A protein surface that mixes exposed leucines with charged side chains poses a double problem: a partner must cover the hydrocarbon while compensating any polar groups it takes out of water. The site considered here, on a gamma-glutamylcyclotransferase AIG2-like domain-containing protein from Cyanophyceae, presented this problem to an antibody Fv.

Target sequence: MKYIKVFVYGTLKPGEVNYQFYCAEYVVHFFPAVAKGVLYKLPIGYPAMTKGDSNVHGFVLLFKNPLVLSELDKLEDYHPKRSPEKNEYQRQIINTFSSDGKYLGKAWSYLMSQERVELLGSQILPGGLWKP

Starting design: VH: DVQLQESGPSLVKPSQTLSLTCSVTGDSVSRTMWSWIRKFPGNRLEYMGYVRSNGDTYYNPSLKSRISITRDTSKNQYYLDLNSVTTEDTATYYCANGALSYWGQGTLVTVSA VL: DIVLTQSPATLSVTPGNSVSLSCRASQSVSSYLHWYQQKSHESPRLLIKFASTLESGIPSRFSGSGSGTDFTLSINSVETEDFGMYFCQQNSSFRLTFGGGTKLEIK

Predicted structure:
Amino acid sequence: MKYIKVFVYGTLKPGEVNYQFYCAEYVVHFFPAVAKGVLYKLPIGYPAMTKGDSNVHGFVLLFKNPLVLSELDKLEDYHPKRSPEKNEYQRQIINTFSSDGKYLGKAWSYLMSQERVELLGSQILPGGLWKP
Amino acid sequence: DVQLQESGPSLVKPSQTLSLTCSVTGDSVSRTMWSWIRKFPGNRLEYMGYVRSNGDTYYNPSLKSRISITRDTSKNQYYLDLNSVTTEDTATYYCANGALSYWGQGTLVTVSA
Amino acid sequence: DIVLTQSPATLSVTPGNSVSLSCRASQSVSSYLHWYQQKSHESPRLLIKFASTLESGIPSRFSGSGSGTDFTLSINSVETEDFGMYFCQQNSSFRLTFGGGTKLEIK
């Protein structure tokens, strides 16, 4: 059976507030991972990853049930047929890596555009690790 | 802290180009997004557009191809050019950062023959 | 365009009383709604960001609430320096828009 893989770097990480509400009942497995991007703290306190070449630290979550993506899409304000600039986050496939750089495959993730993080006045997190 | 100051002419003739400068201190024009806003008589605010950290621009479609926003990173300034002005472009013009948390003092530009 | 409708257009109040100003968006802006004060001959001043977060240096008598389409700015015990124009502004869209404003004036 093929798993749905989601890279999370913020409130959906194991031990964070939204993991219990959206992920814990449905997650089959998870493991630490790194994605290439740039991590920001939004002024409202949530994190956002943009495209880029820095390391962003998080987890890959594995799910069997595809309806989890529908619920995560609602949380992240992603609508696949809506114009991308109207979405808060954009769901897309990214590459994931271990901490020592081994390729771990592709996963879904929710990214914000660089233009939007600038529009919101967001602050870069240069270490690529979000802590609430 | 971050300060912005508009400069330029206070009177422009119809059909000419309105050109304004925003001088930024306490931050870099290359670091983030910088905006132009105007306020018409009657207290209506209009967002005009921005220039991003990478130099890309966004212009309000209501201004179409009349607007240009540019910057000079060596002077830490960014600029507004509004072409082919009419009396309806009479307004107070403000520069501001992208989040609109820091504003210049504003400059009244009157378009009159 | 996302239209922001502010009401009332004018609000007369005696200092010491509390008021609420309304901003209604034509479509959801989530929490990307901000409140500004503008006094005569001054620049707009950010009061509340992201619906409910008080900007640094703004008195605690100002507060904001709401999400989606309906937003409220509240001023508890209005002071004489609070009179002026109040605007809401959204940056949910890259085409930023402002409300038409509410004038707060002495009764």

Every judgment of binding below rested on calculations from predicted structures, and neither structures nor outcomes were measured. Numbering is sequential along each chain. Binder residues are marked heavy or light, and all others belong to the target.

In the starting model, the antibody gathered around a target helix. Heavy Y50, R52 and S53 met its glutamates E115 and E118, while heavy M33 and light N91, F94 and L96 surrounded L119. Light Y32 and F50 covered L120. Each round began from the working design, the best found so far.

Once heavy M33N and light L96V were introduced, the predicted interaction weakened greatly. The methionine had rested on E118 and L119, and the leucine on L119, but the variant could not be placed reliably. Shortening both side chains may have uncovered L119, although their effects could not be separated.

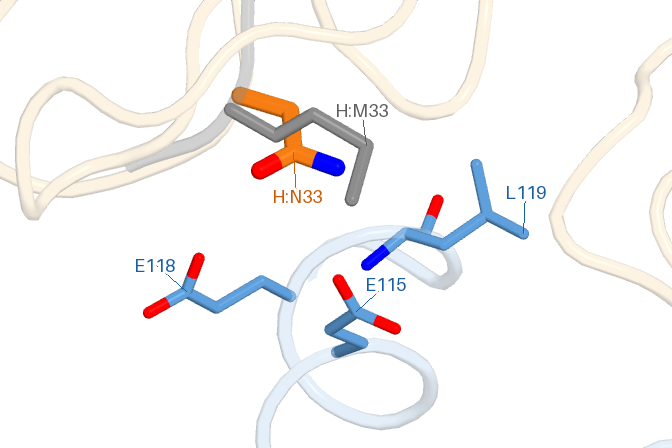
Heavy M33N is shown near target E115, E118 and L119, with the old side chain gray, the new one orange and the target residues blue. In every panel, a dashed line is a polar contact in that particular model; some don't hold up in repeat predictions, and the text doesn't count them.

When light S92R and light L96W were tried together, the computed verdict was severe impairment. The serine had hydrogen-bonded to R116 through its backbone, and the leucine had touched L119. No dependable arrangement emerged for their replacements. Tryptophan may have been too bulky beside L119, but it was not tested alone.

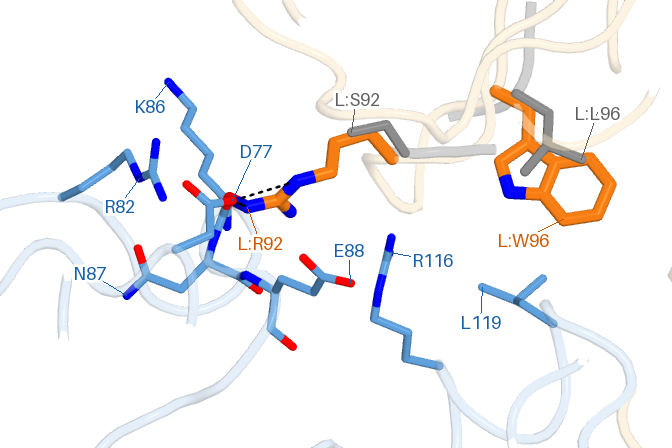
Light S92R and L96W are shown with target D77, R82, K86, N87, E88, R116 and L119.

The light S93N variant, modelled with the target, seemed about the same as a binder. Both side chains only grazed L119, and the loss of a contact between light F94 and E85 had little apparent cost. Serine was retained.

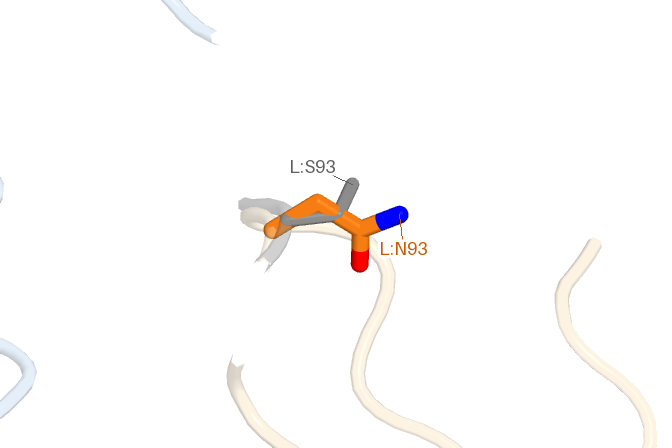
Light S93N is shown with no target residue near enough to draw.

Following light L96D, the complex showed greatly impaired predicted binding. Where leucine had lain against L119, aspartate left the binding geometry uncertain. Burying a carboxylate against hydrocarbon is costly, and the substitutions at this position were together consistent with a need for a nonpolar group of about leucine's size.

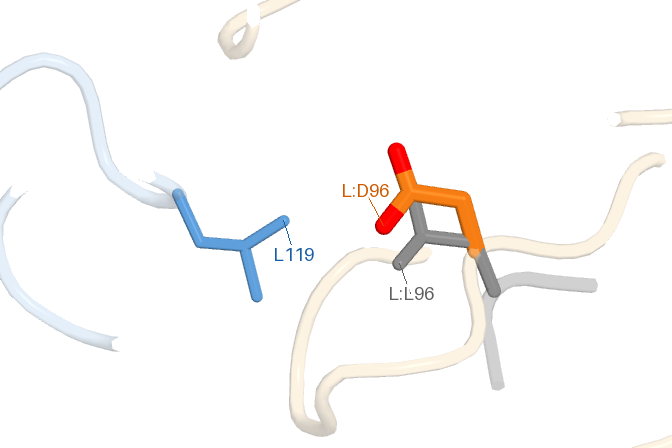
Light L96D is shown beside target L119.

Introduced into the working design, light Y32R produced a large loss in computed binding. Tyrosine had hydrogen-bonded to E88 and leaned on both E88 and L120. Although arginine can pair with glutamate, no trustworthy complex resulted. A flat ring may have covered L120 better than a flexible, charged chain could.

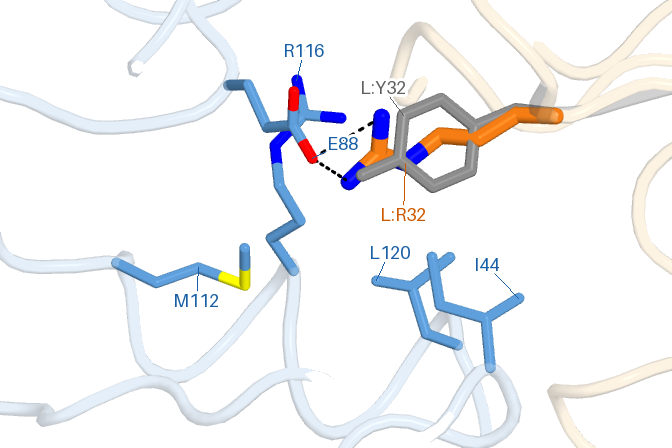
Light Y32R is shown among target I44, E88, M112, R116 and L120.

With light S92F, expected binding stayed roughly where it was. Phenylalanine preserved the backbone hydrogen bond to R116 and added contact with K86, N87 and E88. These polar residues probably offered little reward for a hydrocarbon ring, and the starting sequence remained the working design.

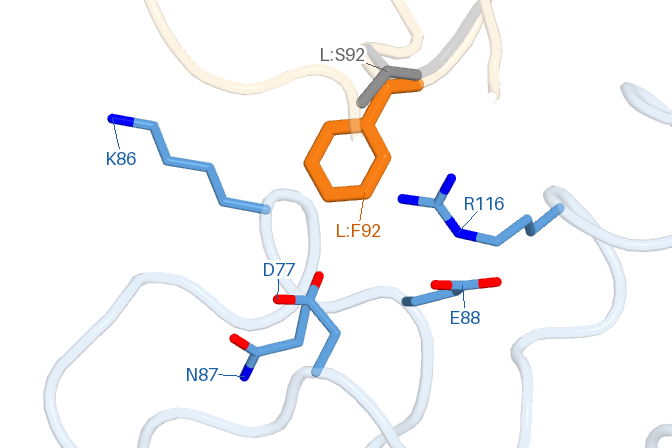
Light S92F is shown with target D77, K86, N87, E88 and R116.

Once heavy A99V was introduced, the predicted interaction strengthened. Valine, like alanine, merely brushed L119, L120 and G121, so its own contacts did not explain the gain. Elsewhere, heavy M33 gained a backbone hydrogen bond to E118, heavy R52 exchanged packing against Q114 for E118, and light Y32 reached I44. The larger CDR-H3 residue may have helped its neighbours settle. It joined the working design.

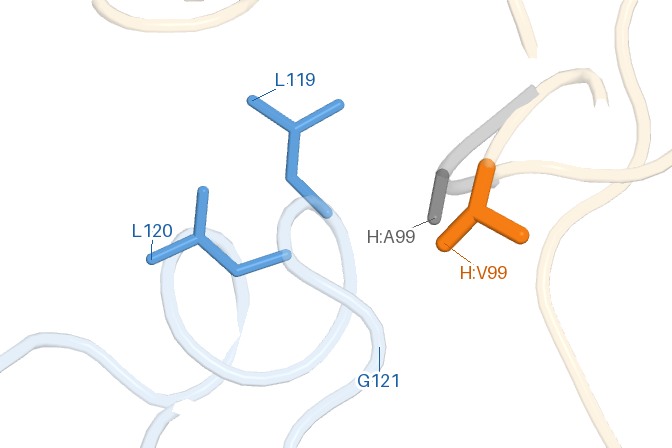
Heavy A99V is shown near target L119, L120 and G121.

For light F50W, the computed verdict was essentially no change. Either ring in this CDR-L2 position covered P43, I44 and L120, suggesting that phenylalanine already served this nonpolar patch adequately. The substitution was not kept.

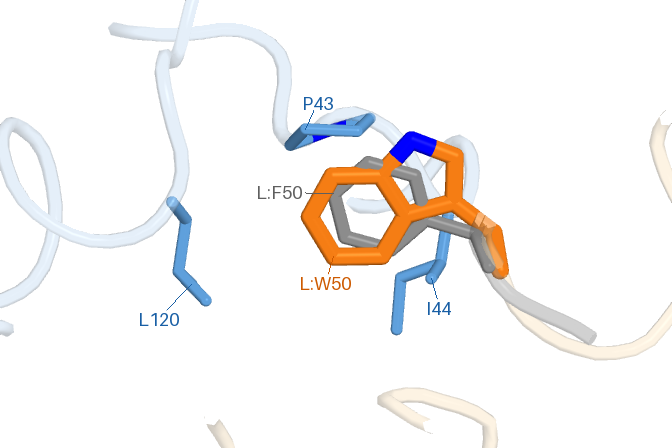
Light F50W is shown against target P43, I44 and L120.

The variant bearing heavy Y50E and heavy G98S seemed, when modelled, a far weaker binder. Tyrosine had hydrogen-bonded to E115 and lain against E115 and L119, whereas glycine had scarcely reached L119. The new contacts could not be assigned with confidence. Repulsion between glutamate and E115 was one plausible cause, though serine might also have disturbed CDR-H3.

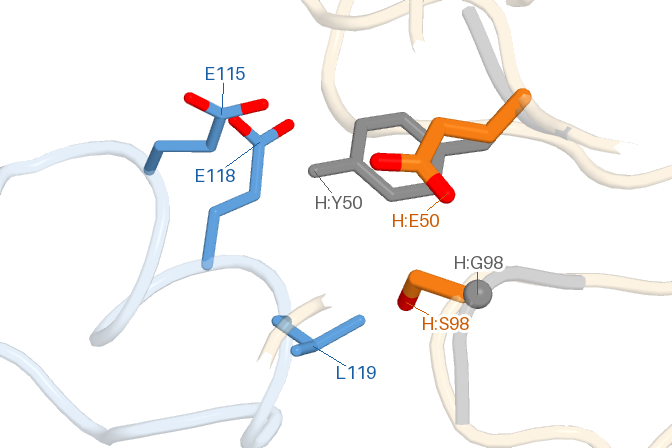
Heavy Y50E and G98S are overlaid on the earlier design's pose, near target E115, E118 and L119.

Following heavy R31E, predicted binding was severely impaired. This CDR-H1 arginine had made no persistent target contact, and the variant had no well-defined placement, so contacts gave no explanation. The charge reversal may have been unfavourable at longer range near such an acidic site.

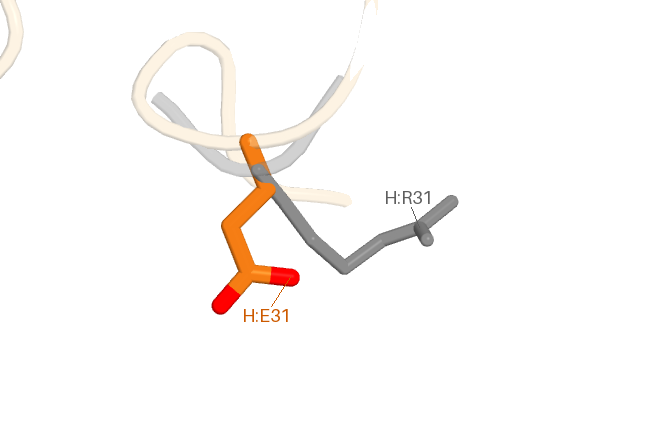
Heavy R31E is overlaid on the earlier design's pose, with no target residue near enough to draw.

In the working design, heavy S53W produced a large loss in modelled binding. Serine had held E118 through both backbone and side chain. Tryptophan kept a side-chain hydrogen bond but lost the backbone one, and heavy M33 also lost its backbone bond to E118. Heavy Y50 let go of E115, which gained a salt bridge to heavy R52 but came close to the like charge of heavy D56. The bulky ring apparently displaced the surrounding network.

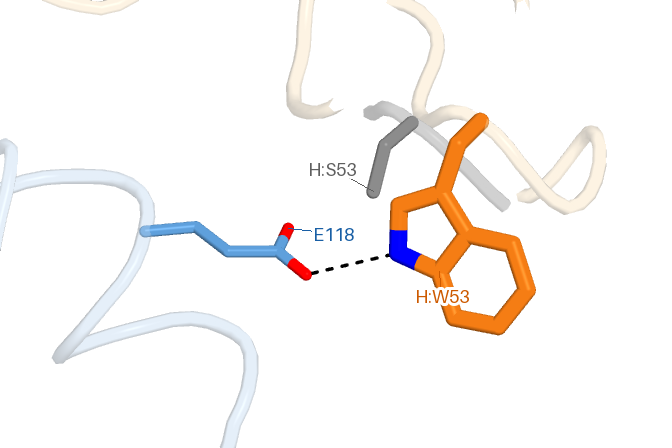
Heavy S53W is shown beside target E118.

With heavy S53N, expected binding stayed about level. Asparagine retained the backbone hydrogen bond to E118 and replaced serine's side-chain bond with packing, while heavy R52 gained a salt bridge to E115. Together, the two rounds suggested that a compact residue preserving the backbone bond mattered more than the hydroxyl. Serine stayed.

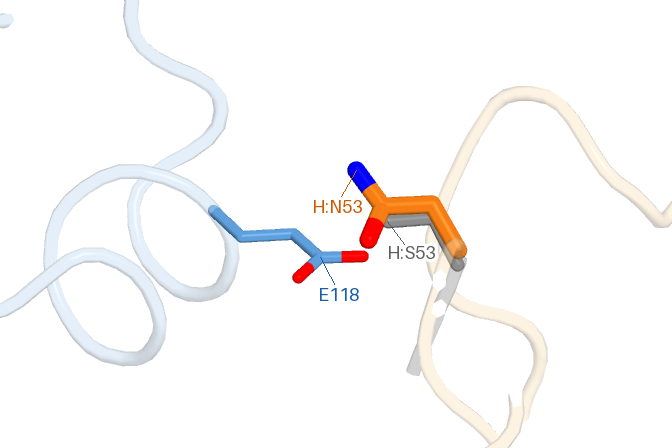
Heavy S53N is shown beside target E118.

Once heavy Y58R was introduced, the computed interaction strengthened. Tyrosine had hardly reached E115 from this CDR-H2 position, but arginine formed salt bridges with both E85 and E115. Its length and positive charge probably suited the neighbouring carboxylates. It was carried forward with heavy A99V.

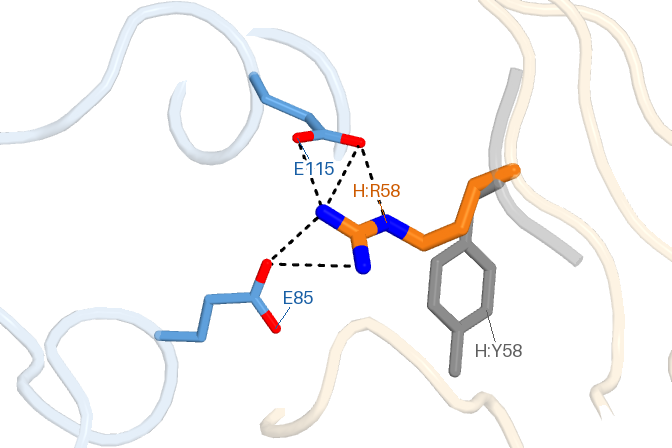
Heavy Y58R is shown with target E85 and E115.

When heavy R52D was tried, the predicted verdict was severe impairment. Arginine had lain along E115 and E118 and formed a salt bridge with the latter. Aspartate instead put negative charge near both. Lost attraction and new repulsion presumably outweighed a hydrogen bond gained between light N91 and the backbone of L119.

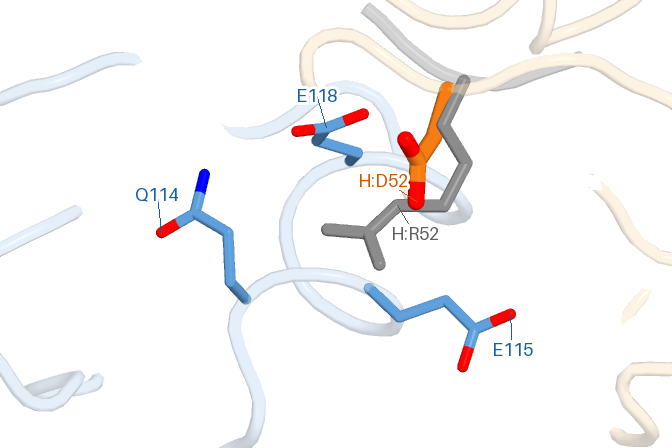
Heavy R52D is shown with target Q114, E115 and E118.

The variant combining light Y32H and light S92R seemed, in the modelled complex, a stronger binder. Histidine kept a ring against L120 but gave up tyrosine's contacts with I44 and E88, including the hydrogen bond. Arginine retained the backbone bond to R116, formed a salt bridge with D77, hydrogen-bonded to the backbone of K86 and rested against E88. These additions may have offset its closeness to the positive R82 and R116, although neither substitution could be credited alone. Both were kept, and the result pointed to light L96W as the likelier cause of the earlier loss with light S92R.

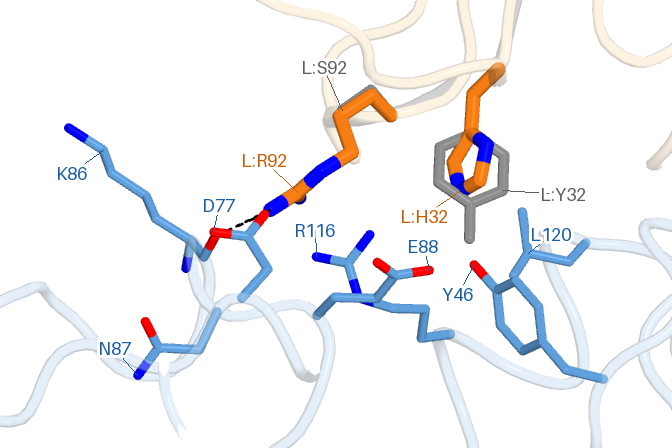
Light Y32H and S92R are shown with target Y46, D77, K86, N87, E88, R116 and L120.

The best design overall thus carried heavy A99V and Y58R with light Y32H and S92R. Its interface was confidently modelled, and its predicted binding was far better than at the start.

Final design: VH: DVQLQESGPSLVKPSQTLSLTCSVTGDSVSRTMWSWIRKFPGNRLEYMGYVRSNGDTRYNPSLKSRISITRDTSKNQYYLDLNSVTTEDTATYYCANGVLSYWGQGTLVTVSA VL: DIVLTQSPATLSVTPGNSVSLSCRASQSVSSHLHWYQQKSHESPRLLIKFASTLESGIPSRFSGSGSGTDFTLSINSVETEDFGMYFCQQNRSFRLTFGGGTKLEIK

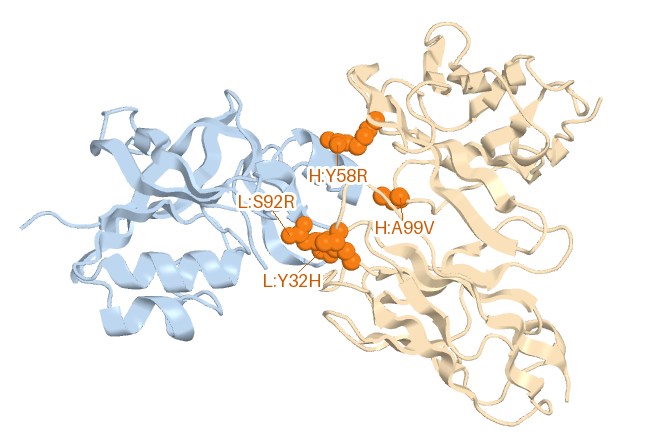
The whole final complex is shown with the target pale blue, the binder pale orange and the side chains that differ from the start as orange spheres.

The predictions favoured a snug, largely nonpolar centre bordered by partners for the target's acids. At the centre, heavy M33 and light N91, F94 and L96 enclosed L119, rings at light 32 and 50 covered L120, and valine was preferred to alanine at heavy 99. At the border, arginines at heavy 52 and 58 met E118, E115 and E85, supported by hydrogen bonds from heavy Y50 and a compact residue at heavy 53. Arginine at light 92, accompanied by histidine at light 32, extended the pairing to D77. Larger aromatic surfaces at light 50 or 92 brought no clear benefit. The models disfavoured new acidic residues in or near the interface, bulk at heavy 53, arginine at light 32, and every variant that replaced light L96.